# A nanobody against a bacterial class II aminoacyl-tRNA synthetase family protein

The target is a bacterial protein containing an aminoacyl-transfer RNA synthetase class II family domain.

Target sequence: MKTLEISLPKINSNIPRLKFSEALEILRNEYSKTELEGDLDPEGEKLICKYAKEKLGSEFLFLTHYPRRKRPMYTMPCGEEETHSFDLLFRGLEITTGGQRIHNYAMLLENIRYKGLSPENYEGYTNTFKYGMPPHGGLAIGLERLTAQLLGLANVRETSLFPRDRTRLIP

Starting nanobody, numbered sequentially along its chain: QVQLVESGGGLVQPGGRLRLSCAASGFTFGIIMMQWYRQSPGTERELVAAIMVANGTTDYGDSVKGRFTISRDNAKTTVYLEMNSLKPEDTATYYCSADRGFRQYWGRGTQVTVSS

Predicted complex (target, then binder):
Amino acid sequence: MKTLEISLPKINSNIPRLKFSEALEILRNEYSKTELEGDLDPEGEKLICKYAKEKLGSEFLFLTHYPRRKRPMYTMPCGEEETHSFDLLFRGLEITTGGQRIHNYAMLLENIRYKGLSPENYEGYTNTFKYGMPPHGGLAIGLERLTAQLLGLANVRETSLFPRDRTRLIP
Amino acid sequence: QVQLVESGGGLVQPGGRLRLSCAASGFTFGIIMMQWYRQSPGTERELVAAIMVANGTTDYGDSVKGRFTISRDNAKTTVYLEMNSLKPEDTATYYCSADRGFRQYWGRGTQVTVSS
């Protein structure tokens, strides 16, 4: 009989948060990982989650304030170089990405220019903001990614071997 | 897994033409914009062209306007860059990117070299 070794997470009431810039400093100082350009690679995600588990006591970690140049043009800026955007990491893998969208017309035009785009080409989109747009945002959770990480599996294909479909529709 | 794979790069003479392709896979929905960027050694990446998925609106960097055309295959999540009247200063690694939600995804790039 083969048994999967599964380590279920403890869920803390307070998930730790690091700015993306702070995560880069930790990766450089604690793990000698350099050469990252405004996003983490898979190794970086694993290492910063290792740090969070060992030093912050959590298998979950929010990384916040991602670089403005690395986010879509509709992402709300935070200062000159950052955004109100985030990733949630769990056991070395991004399971959620979210943030706030720009709702202010003038700010949207400025951010379109910041990304190297021509605002006049996007009037079909931007005109909806001229007359007021409420603050809005969102997030997405990858069900397959979350399930794989909860079960400690190496990839999403192994997760599909568990009988989600089999328990419901086994012939 | 979300993947972007560029192809079609190569060596071409000044005045020549190339067509780059970017095949997107692992996206179930929600791509809002796709872009081409380029980067020469020692420089920052620069936007070359962009296309809005929903309505096909295009945009171009000043240095390529009139020479390059971005387009998209409606049946697939594939984006193309037609490059005409190529110049030595167009030599760079060309990267495809896609905006979905609050994330920008990137390919590994394809090399374009314009030289005599």

Every structure and every effect on binding described here is a computer prediction, not a measurement.

## The CDR3 loop

Trial 1 mutates the nanobody's arginine 103, in CDR3, to histidine, and predicted affinity stays about the same. Arg103 forms salt bridges with the target's Asp39 and Glu94, but also lies near the like-charged Arg71. Histidine gives up the salt bridges, hydrogen bonds to the target's Arg71, Asp87 and Glu94, and rests against Glu94 and Thr97. In a patch of such mixed charge, the gains and losses may cancel. The starting design remains the baseline, against which the next mutation is judged.

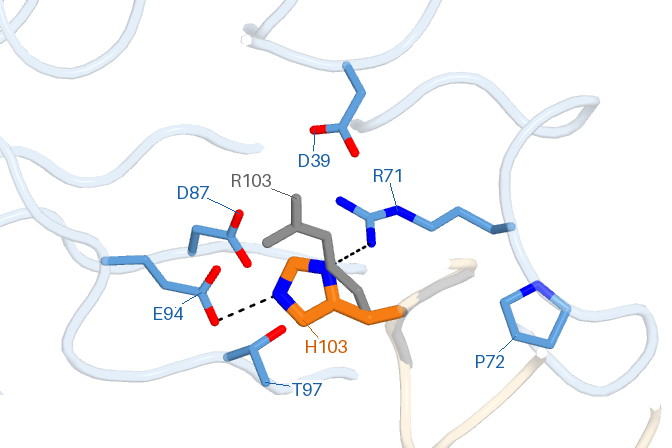
Arginine 103 to histidine near the target's Asp39, Arg71, Asp87 and Glu94, with the old side chain in gray, the new one in orange and target residues in blue. These views use one predicted model apiece and draw its polar contacts as dashes; the text follows the consensus of the predictions, so the two can differ.

In trial 2, changing glycine 101 of CDR3 to isoleucine is predicted to weaken binding. Gly101 makes a backbone hydrogen bond to the target's Tyr74. Isoleucine loses that bond and only grazes the target's Tyr74 and Arg101. Other contacts shift as well: the nanobody's Arg100 now bonds to Tyr74 through its backbone, its Phe102 leaves the target's Thr75 and Gln100, and its framework residues Glu44 and Arg45 form salt bridges with the target's Arg69 and Glu37. A branched side chain seems to force the loop into a different fit, which the new bonds do not make up for. Glycine stays.

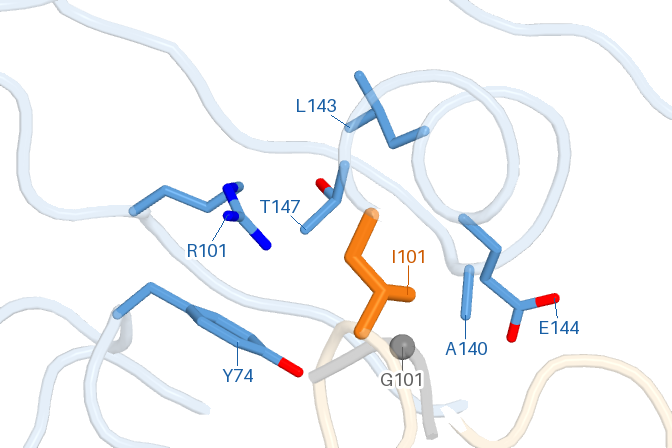
Glycine 101 to isoleucine near the target's Tyr74 and Arg101, with the old binder laid onto the new pose.

Trial 3 replaces arginine 103 with serine and leaves predicted binding essentially unchanged. The short side chain loses both salt bridges and makes only faint contact with the target's Arg71, Pro72, Glu94 and Thr97. It also removes the positive charge beside Arg71. Since even this drastic trimming costs so little, the net contribution of Arg103 is probably small, however convincing its salt bridges look. The baseline keeps arginine.

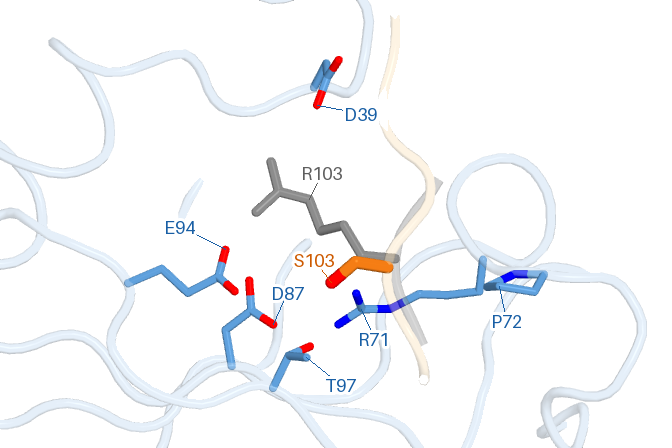
Arginine 103 to serine, with the target's Asp39, Arg71, Pro72, Glu94 and Thr97.

With trial 4, glutamine 104 to methionine in CDR3, predicted affinity rises. Glutamine only brushes the target's stretch from Arg69 to Pro72, along with Lys115, whereas methionine settles against Lys70, Arg71 and Pro72. Lysine and arginine are charged at their tips, but their stems are hydrocarbon, as is most of a proline ring. A flexible, nonpolar side chain can lie along such a surface, which likely explains the gain. Met104 joins the baseline.

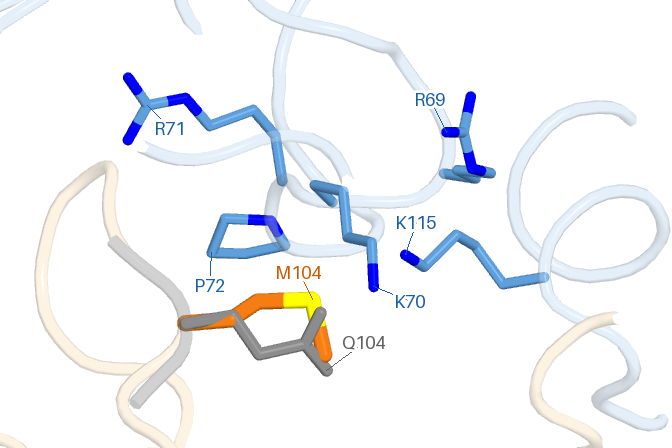
Glutamine 104 to methionine beside the target's Lys70, Arg71 and Pro72.

## CDR1 and the target's tyrosines

Trial 5 turns isoleucine 32 of CDR1 into glutamate, which is predicted to strengthen binding. Isoleucine leans on the target's Tyr74. Glutamate preserves that contact and adds a salt bridge to the target's Arg101, while the nanobody's neighboring Met33 gains contact with the target's Met73. The likely advantage is that one side chain now serves two purposes, with its stem against the tyrosine and its carboxylate paired with a positive charge. Glu32 is carried forward alongside Met104.

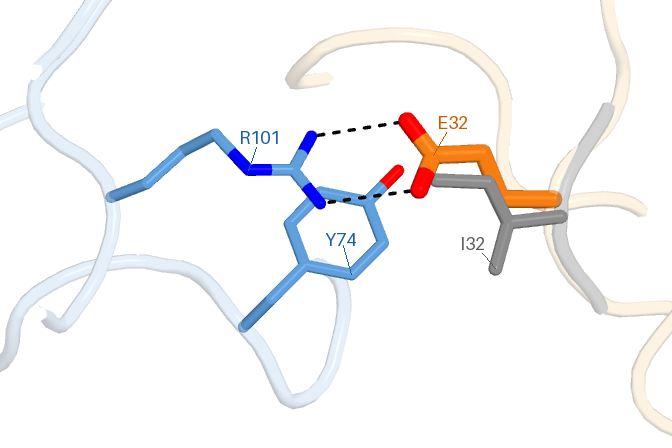
Isoleucine 32 to glutamate, with the target's Tyr74 and Arg101.

Trial 6 exchanges the adjacent methionine 33 for glutamine, and predicted affinity rises. Methionine makes nonpolar contact with the target's Met73 and Tyr122. Glutamine has a similar reach but ends in an amide, which hydrogen bonds to Tyr122. Two residues of CDR2 respond: Met52 picks up the contact with the target's Met73, and Asp59 loses its own hydrogen bond to Tyr122. The tyrosine thus changes partners, and the new arrangement appears to satisfy it while keeping Met73 covered. The baseline now holds Glu32, Gln33 and Met104.

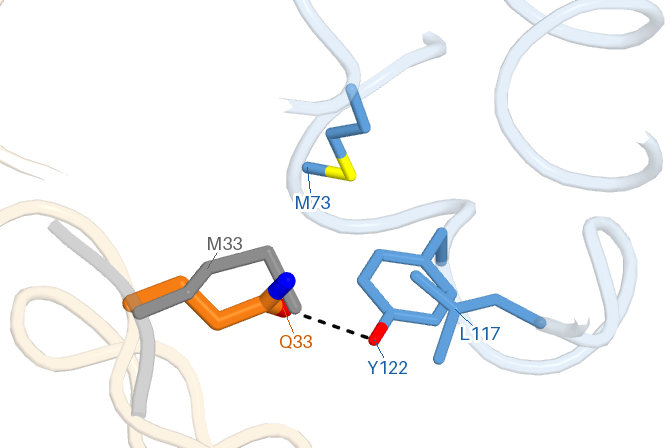
Methionine 33 to glutamine among the target's Met73, Leu117 and Tyr122.

## CDR3 against the target's strands

In trial 7, phenylalanine 102 of CDR3 becomes leucine, with little effect on predicted affinity. The phenylalanine ring lies across the target's Thr75, Gly98, Gly99, Gln100, Arg101 and Gly138, and its backbone hydrogen bonds to Arg71. Glycines have no side chain, so they leave a strand's surface open for a nonpolar group to cover. Leucine keeps the backbone bond and the contacts with Thr75, Gly98 and Gly99, and touches Tyr74 while losing the rest. An aromatic ring therefore seems dispensable if another nonpolar side chain covers the core of the patch. Phe102 is retained.

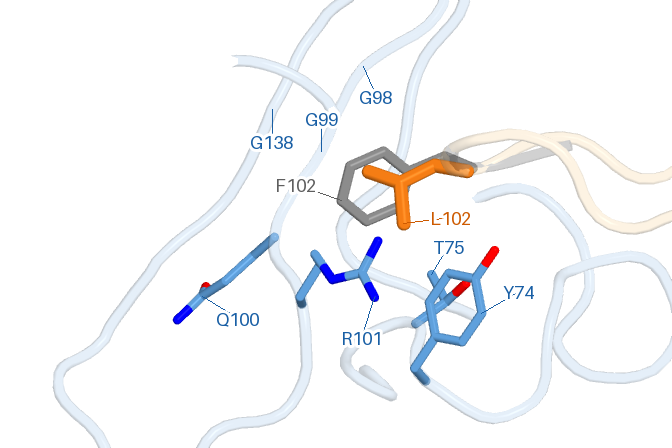
Phenylalanine 102 to leucine, with the target's Tyr74, Thr75, Gly98, Gly99 and Gly138.

## CDR2 and CDR1 around the target's Ser118 and Tyr122

Trial 8 lengthens aspartate 59 of CDR2 to glutamate, and predicted affinity falls sharply. Asp59 nestles against the target's Leu117, Ser118 and Tyr122, hydrogen bonding to the backbone and side chain of Ser118 and to Asn121. Glutamate still bonds to Ser118 and Asn121, but loses the backbone bond and the contact with Tyr122.

Nearby, the nanobody's Leu47, Met52 and Thr57 lose their respective contacts with the target's Gly116, Met73 and Tyr122, although its Gln33 gains packing against Tyr122. The charge is unchanged, so the extra methylene is the likely culprit, apparently prying this part of the interface apart. The mutation is dropped.

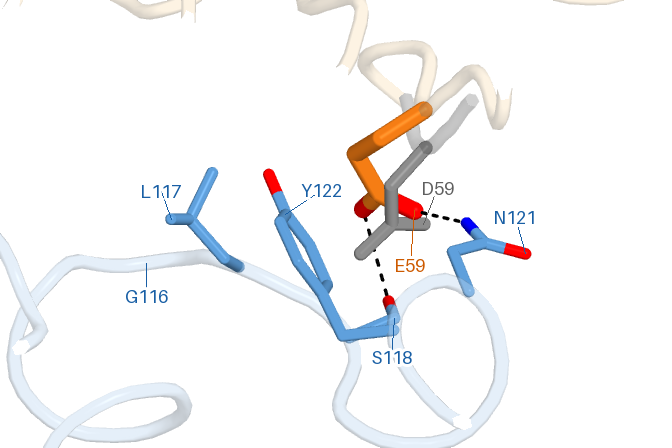
Aspartate 59 to glutamate beside the target's Leu117, Ser118, Asn121 and Tyr122.

Trial 9, glutamine 33 to threonine in CDR1, is predicted to weaken binding greatly. Threonine is polar too, but it makes only glancing contact with the target's Tyr122, and the hydrogen bond disappears. The nanobody's Met52 and Thr57 also come away from the target's Met73 and Tyr122. Polarity alone seems insufficient here: threonine is probably too short to fill the space that glutamine and methionine both span. Gln33 remains.

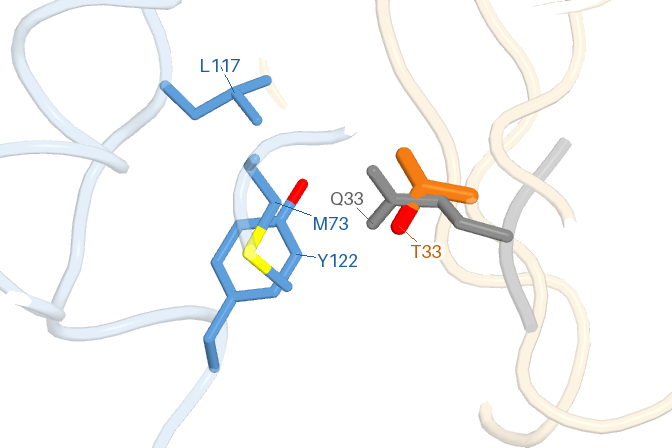
Glutamine 33 to threonine, with the target's Met73, Leu117 and Tyr122.

## Charged contacts of CDR3 and CDR2

Trial 10 swaps arginine 103 for lysine, and predicted affinity holds steady. In the current baseline, Arg103 pairs with the target's Asp39 and Glu94, lies against Glu94 and Thr97, and sits near the positive Arg71 and Arg145. Lysine keeps the Glu94 and Thr97 contacts, trades Asp39 for Asp87, and is no longer close to Arg145, though it remains near Arg71. Elsewhere, the nanobody's Thr57 loses touch with the target's Tyr122. Together with histidine and serine, this suggests a tolerant position where attraction and repulsion roughly balance. The baseline is unchanged.

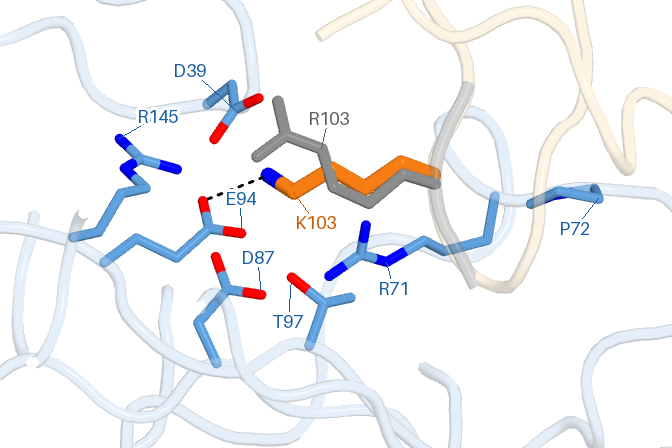
Arginine 103 to lysine among the target's Asp39, Arg71, Asp87, Glu94 and Arg145.

When trial 11 changes aspartate 59 to glutamine, predicted affinity drops steeply. Glutamine stays in contact with the target's Leu117, Ser118 and Tyr122, touches Asn121, and keeps the bond to the Ser118 backbone. However, the hydrogen bonds to the side chains of Ser118 and Asn121 are gone. The nanobody's Leu47, Met52 and Thr57 lose the same contacts as in trial 8, and new ones from its Gln1 to the target's Arg145 and its Gln33 to Tyr122 do not compensate.

Glutamate and glutamine differ in charge but share their extra length. The simplest inference is that only a short side chain makes the whole hydrogen bond network while letting its neighbors stay seated. Asp59 is kept.

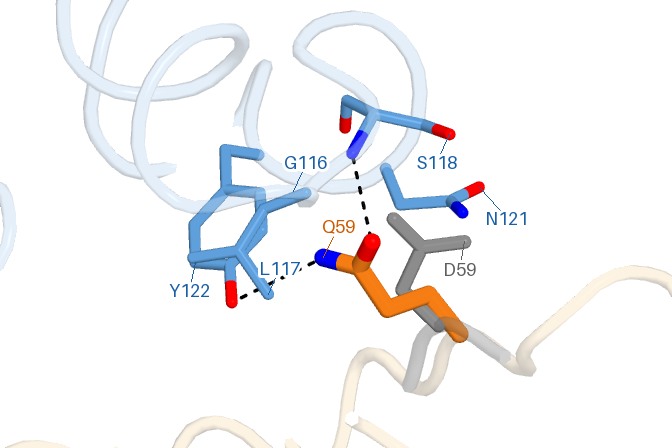
Aspartate 59 to glutamine near the target's Leu117, Ser118, Asn121 and Tyr122.

Trial 12 puts glutamate in place of glycine 101 in CDR3 and is predicted to weaken binding. Unlike isoleucine, glutamate preserves the backbone hydrogen bond to the target's Tyr74, and it also reaches Ala140. The nanobody's Glu32 and Phe102 gain hydrogen bonds to Tyr74, but its Asp99 loses contact with that residue, its Arg103 with Thr97, and its Thr57 with Tyr122.

The contacts alone do not clearly explain the decline, and a lost backbone bond cannot account for both mutations at this position. More plausibly, the loop needs glycine's small size or backbone freedom. Gly101 stays in the baseline.

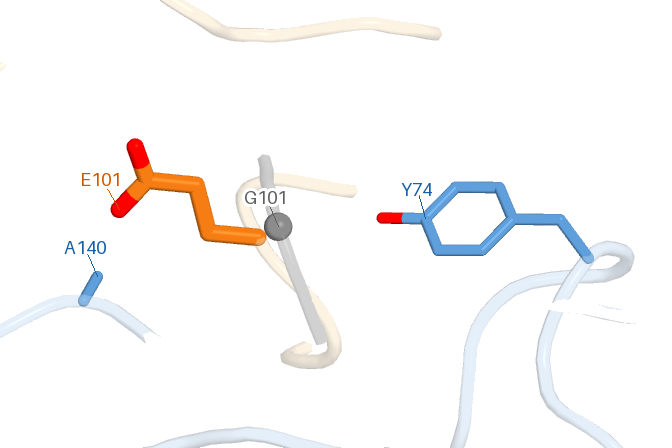
Glycine 101 to glutamate, with the target's Tyr74 and Ala140.

## Side chains facing the target's helices and strands

Trial 13 mutates glutamine 33 of CDR1 to arginine, and predicted binding weakens severely. The prediction no longer places the nanobody reliably on the target, so there are no trustworthy new contacts to compare with glutamine's hydrogen bond to the target's Tyr122. A long, charged side chain may simply not fit beside the target's Met73 and Tyr122. That would agree with the other variants, since medium-length methionine and glutamine both fare better than threonine or arginine. The mutation is discarded.

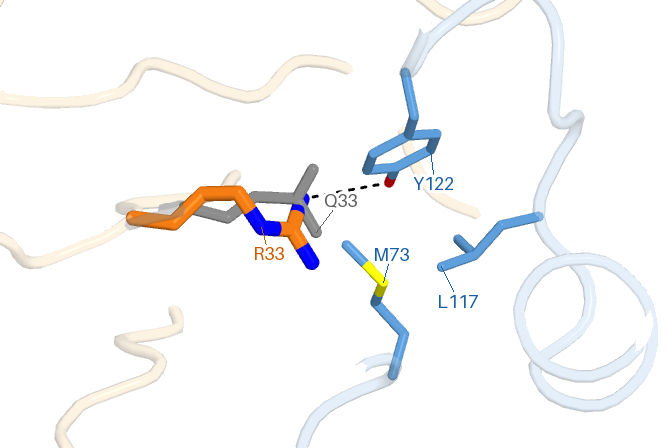
Glutamine 33 to arginine, drawn with the target's Met73, Leu117 and Tyr122.

In trial 14, phenylalanine 102 of CDR3 becomes tyrosine, and predicted affinity falls. The backbone bond to the target's Arg71 survives, as do the contacts with Gly98, Gly99 and Gly138. The ring leaves Thr75, Gln100 and Arg101 for Thr97, Gly137 and Leu139, and a hydrogen bond forms to the Gly138 backbone. Elsewhere, the nanobody's Glu44 gains a salt bridge to the target's Arg69, while its Thr57 loses Tyr122.

Phenylalanine and leucine are both nonpolar and both touch Thr75. Accommodating a hydroxyl may shift the ring and cost more than the new hydrogen bond returns. The baseline keeps Phe102.

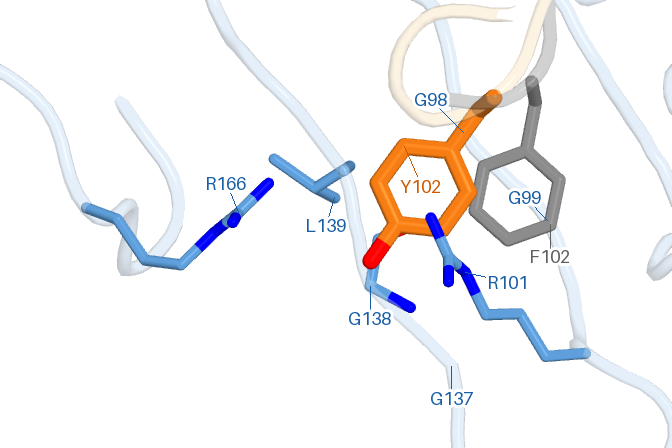
Phenylalanine 102 to tyrosine near the target's Gly98, Gly99, Gly137, Gly138 and Leu139.

Trial 15 converts asparagine 55 of CDR2 to aspartate, with no appreciable change in predicted binding. Asparagine only skims the target's Gly124 and Tyr125, and aspartate only skims Gly124. The residue appears to sit at the rim of the interface, where a new charge has no partner to attract or repel. Asn55 stays.

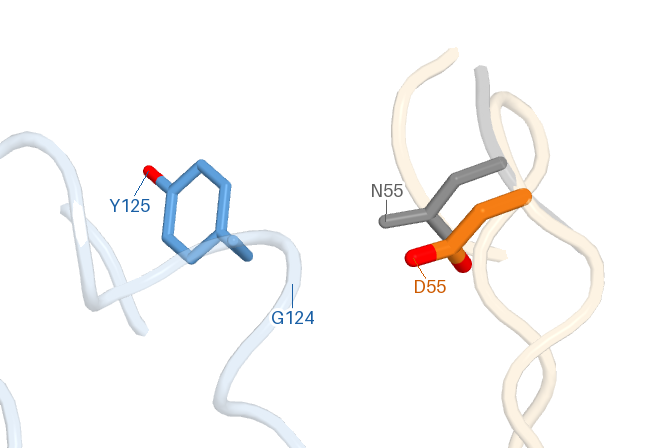
Asparagine 55 to aspartate beside the target's Gly124 and Tyr125.

## The interface as a whole

The best design is the baseline established in trial 6, which combines isoleucine 32 to glutamate, methionine 33 to glutamine and glutamine 104 to methionine. It is predicted to bind far more strongly than the starting nanobody, and its interface is modelled with confidence.

Final sequence: QVQLVESGGGLVQPGGRLRLSCAASGFTFGIEQMQWYRQSPGTERELVAAIMVANGTTDYGDSVKGRFTISRDNAKTTVYLEMNSLKPEDTATYYCSADRGFRMYWGRGTQVTVSS

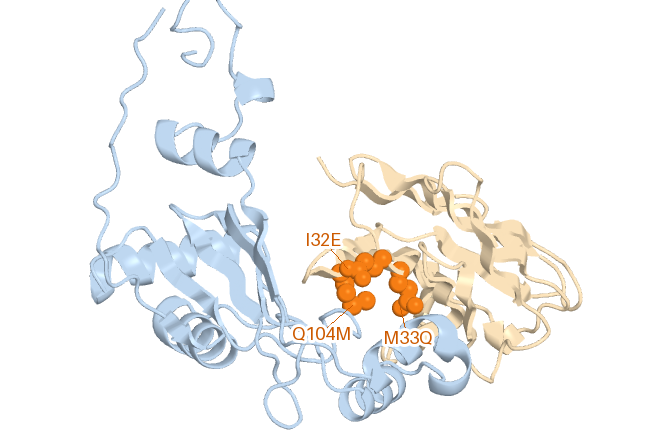
The whole final complex, with the target in pale blue, the nanobody in pale orange and the side chains that differ from the start as orange spheres.

## What the target wants from a binder

Around the target's Ser118, Asn121 and Tyr122, the predictions favor polar side chains of just the right length. Aspartate at nanobody position 59 bonds to Ser118 and Asn121, and glutamine at 33 bonds to Tyr122. The nanobody's Leu47, Met52 and Thr57 provide the surrounding contacts, though they were not themselves varied. The largest predicted losses come from lengthening position 59 or placing a short or a long, charged residue at 33.

Near the target's Tyr74 and Arg101, the predictions favor glutamate at nanobody position 32 and glycine at 101, where both larger residues tried do worse. Position 102 does best with a nonpolar side chain, phenylalanine or leucine, over the target's glycine-rich strand surface, and tyrosine is best avoided. At 104, flexible, nonpolar methionine suits the target's Lys70, Arg71 and Pro72.

Positions 103 and 55 accept the substitutions tried with little predicted change. Extra salt bridges or hydrogen bonds do not in themselves raise predicted affinity on this target: the favored side chains are those that fit their site and leave their neighbors well seated.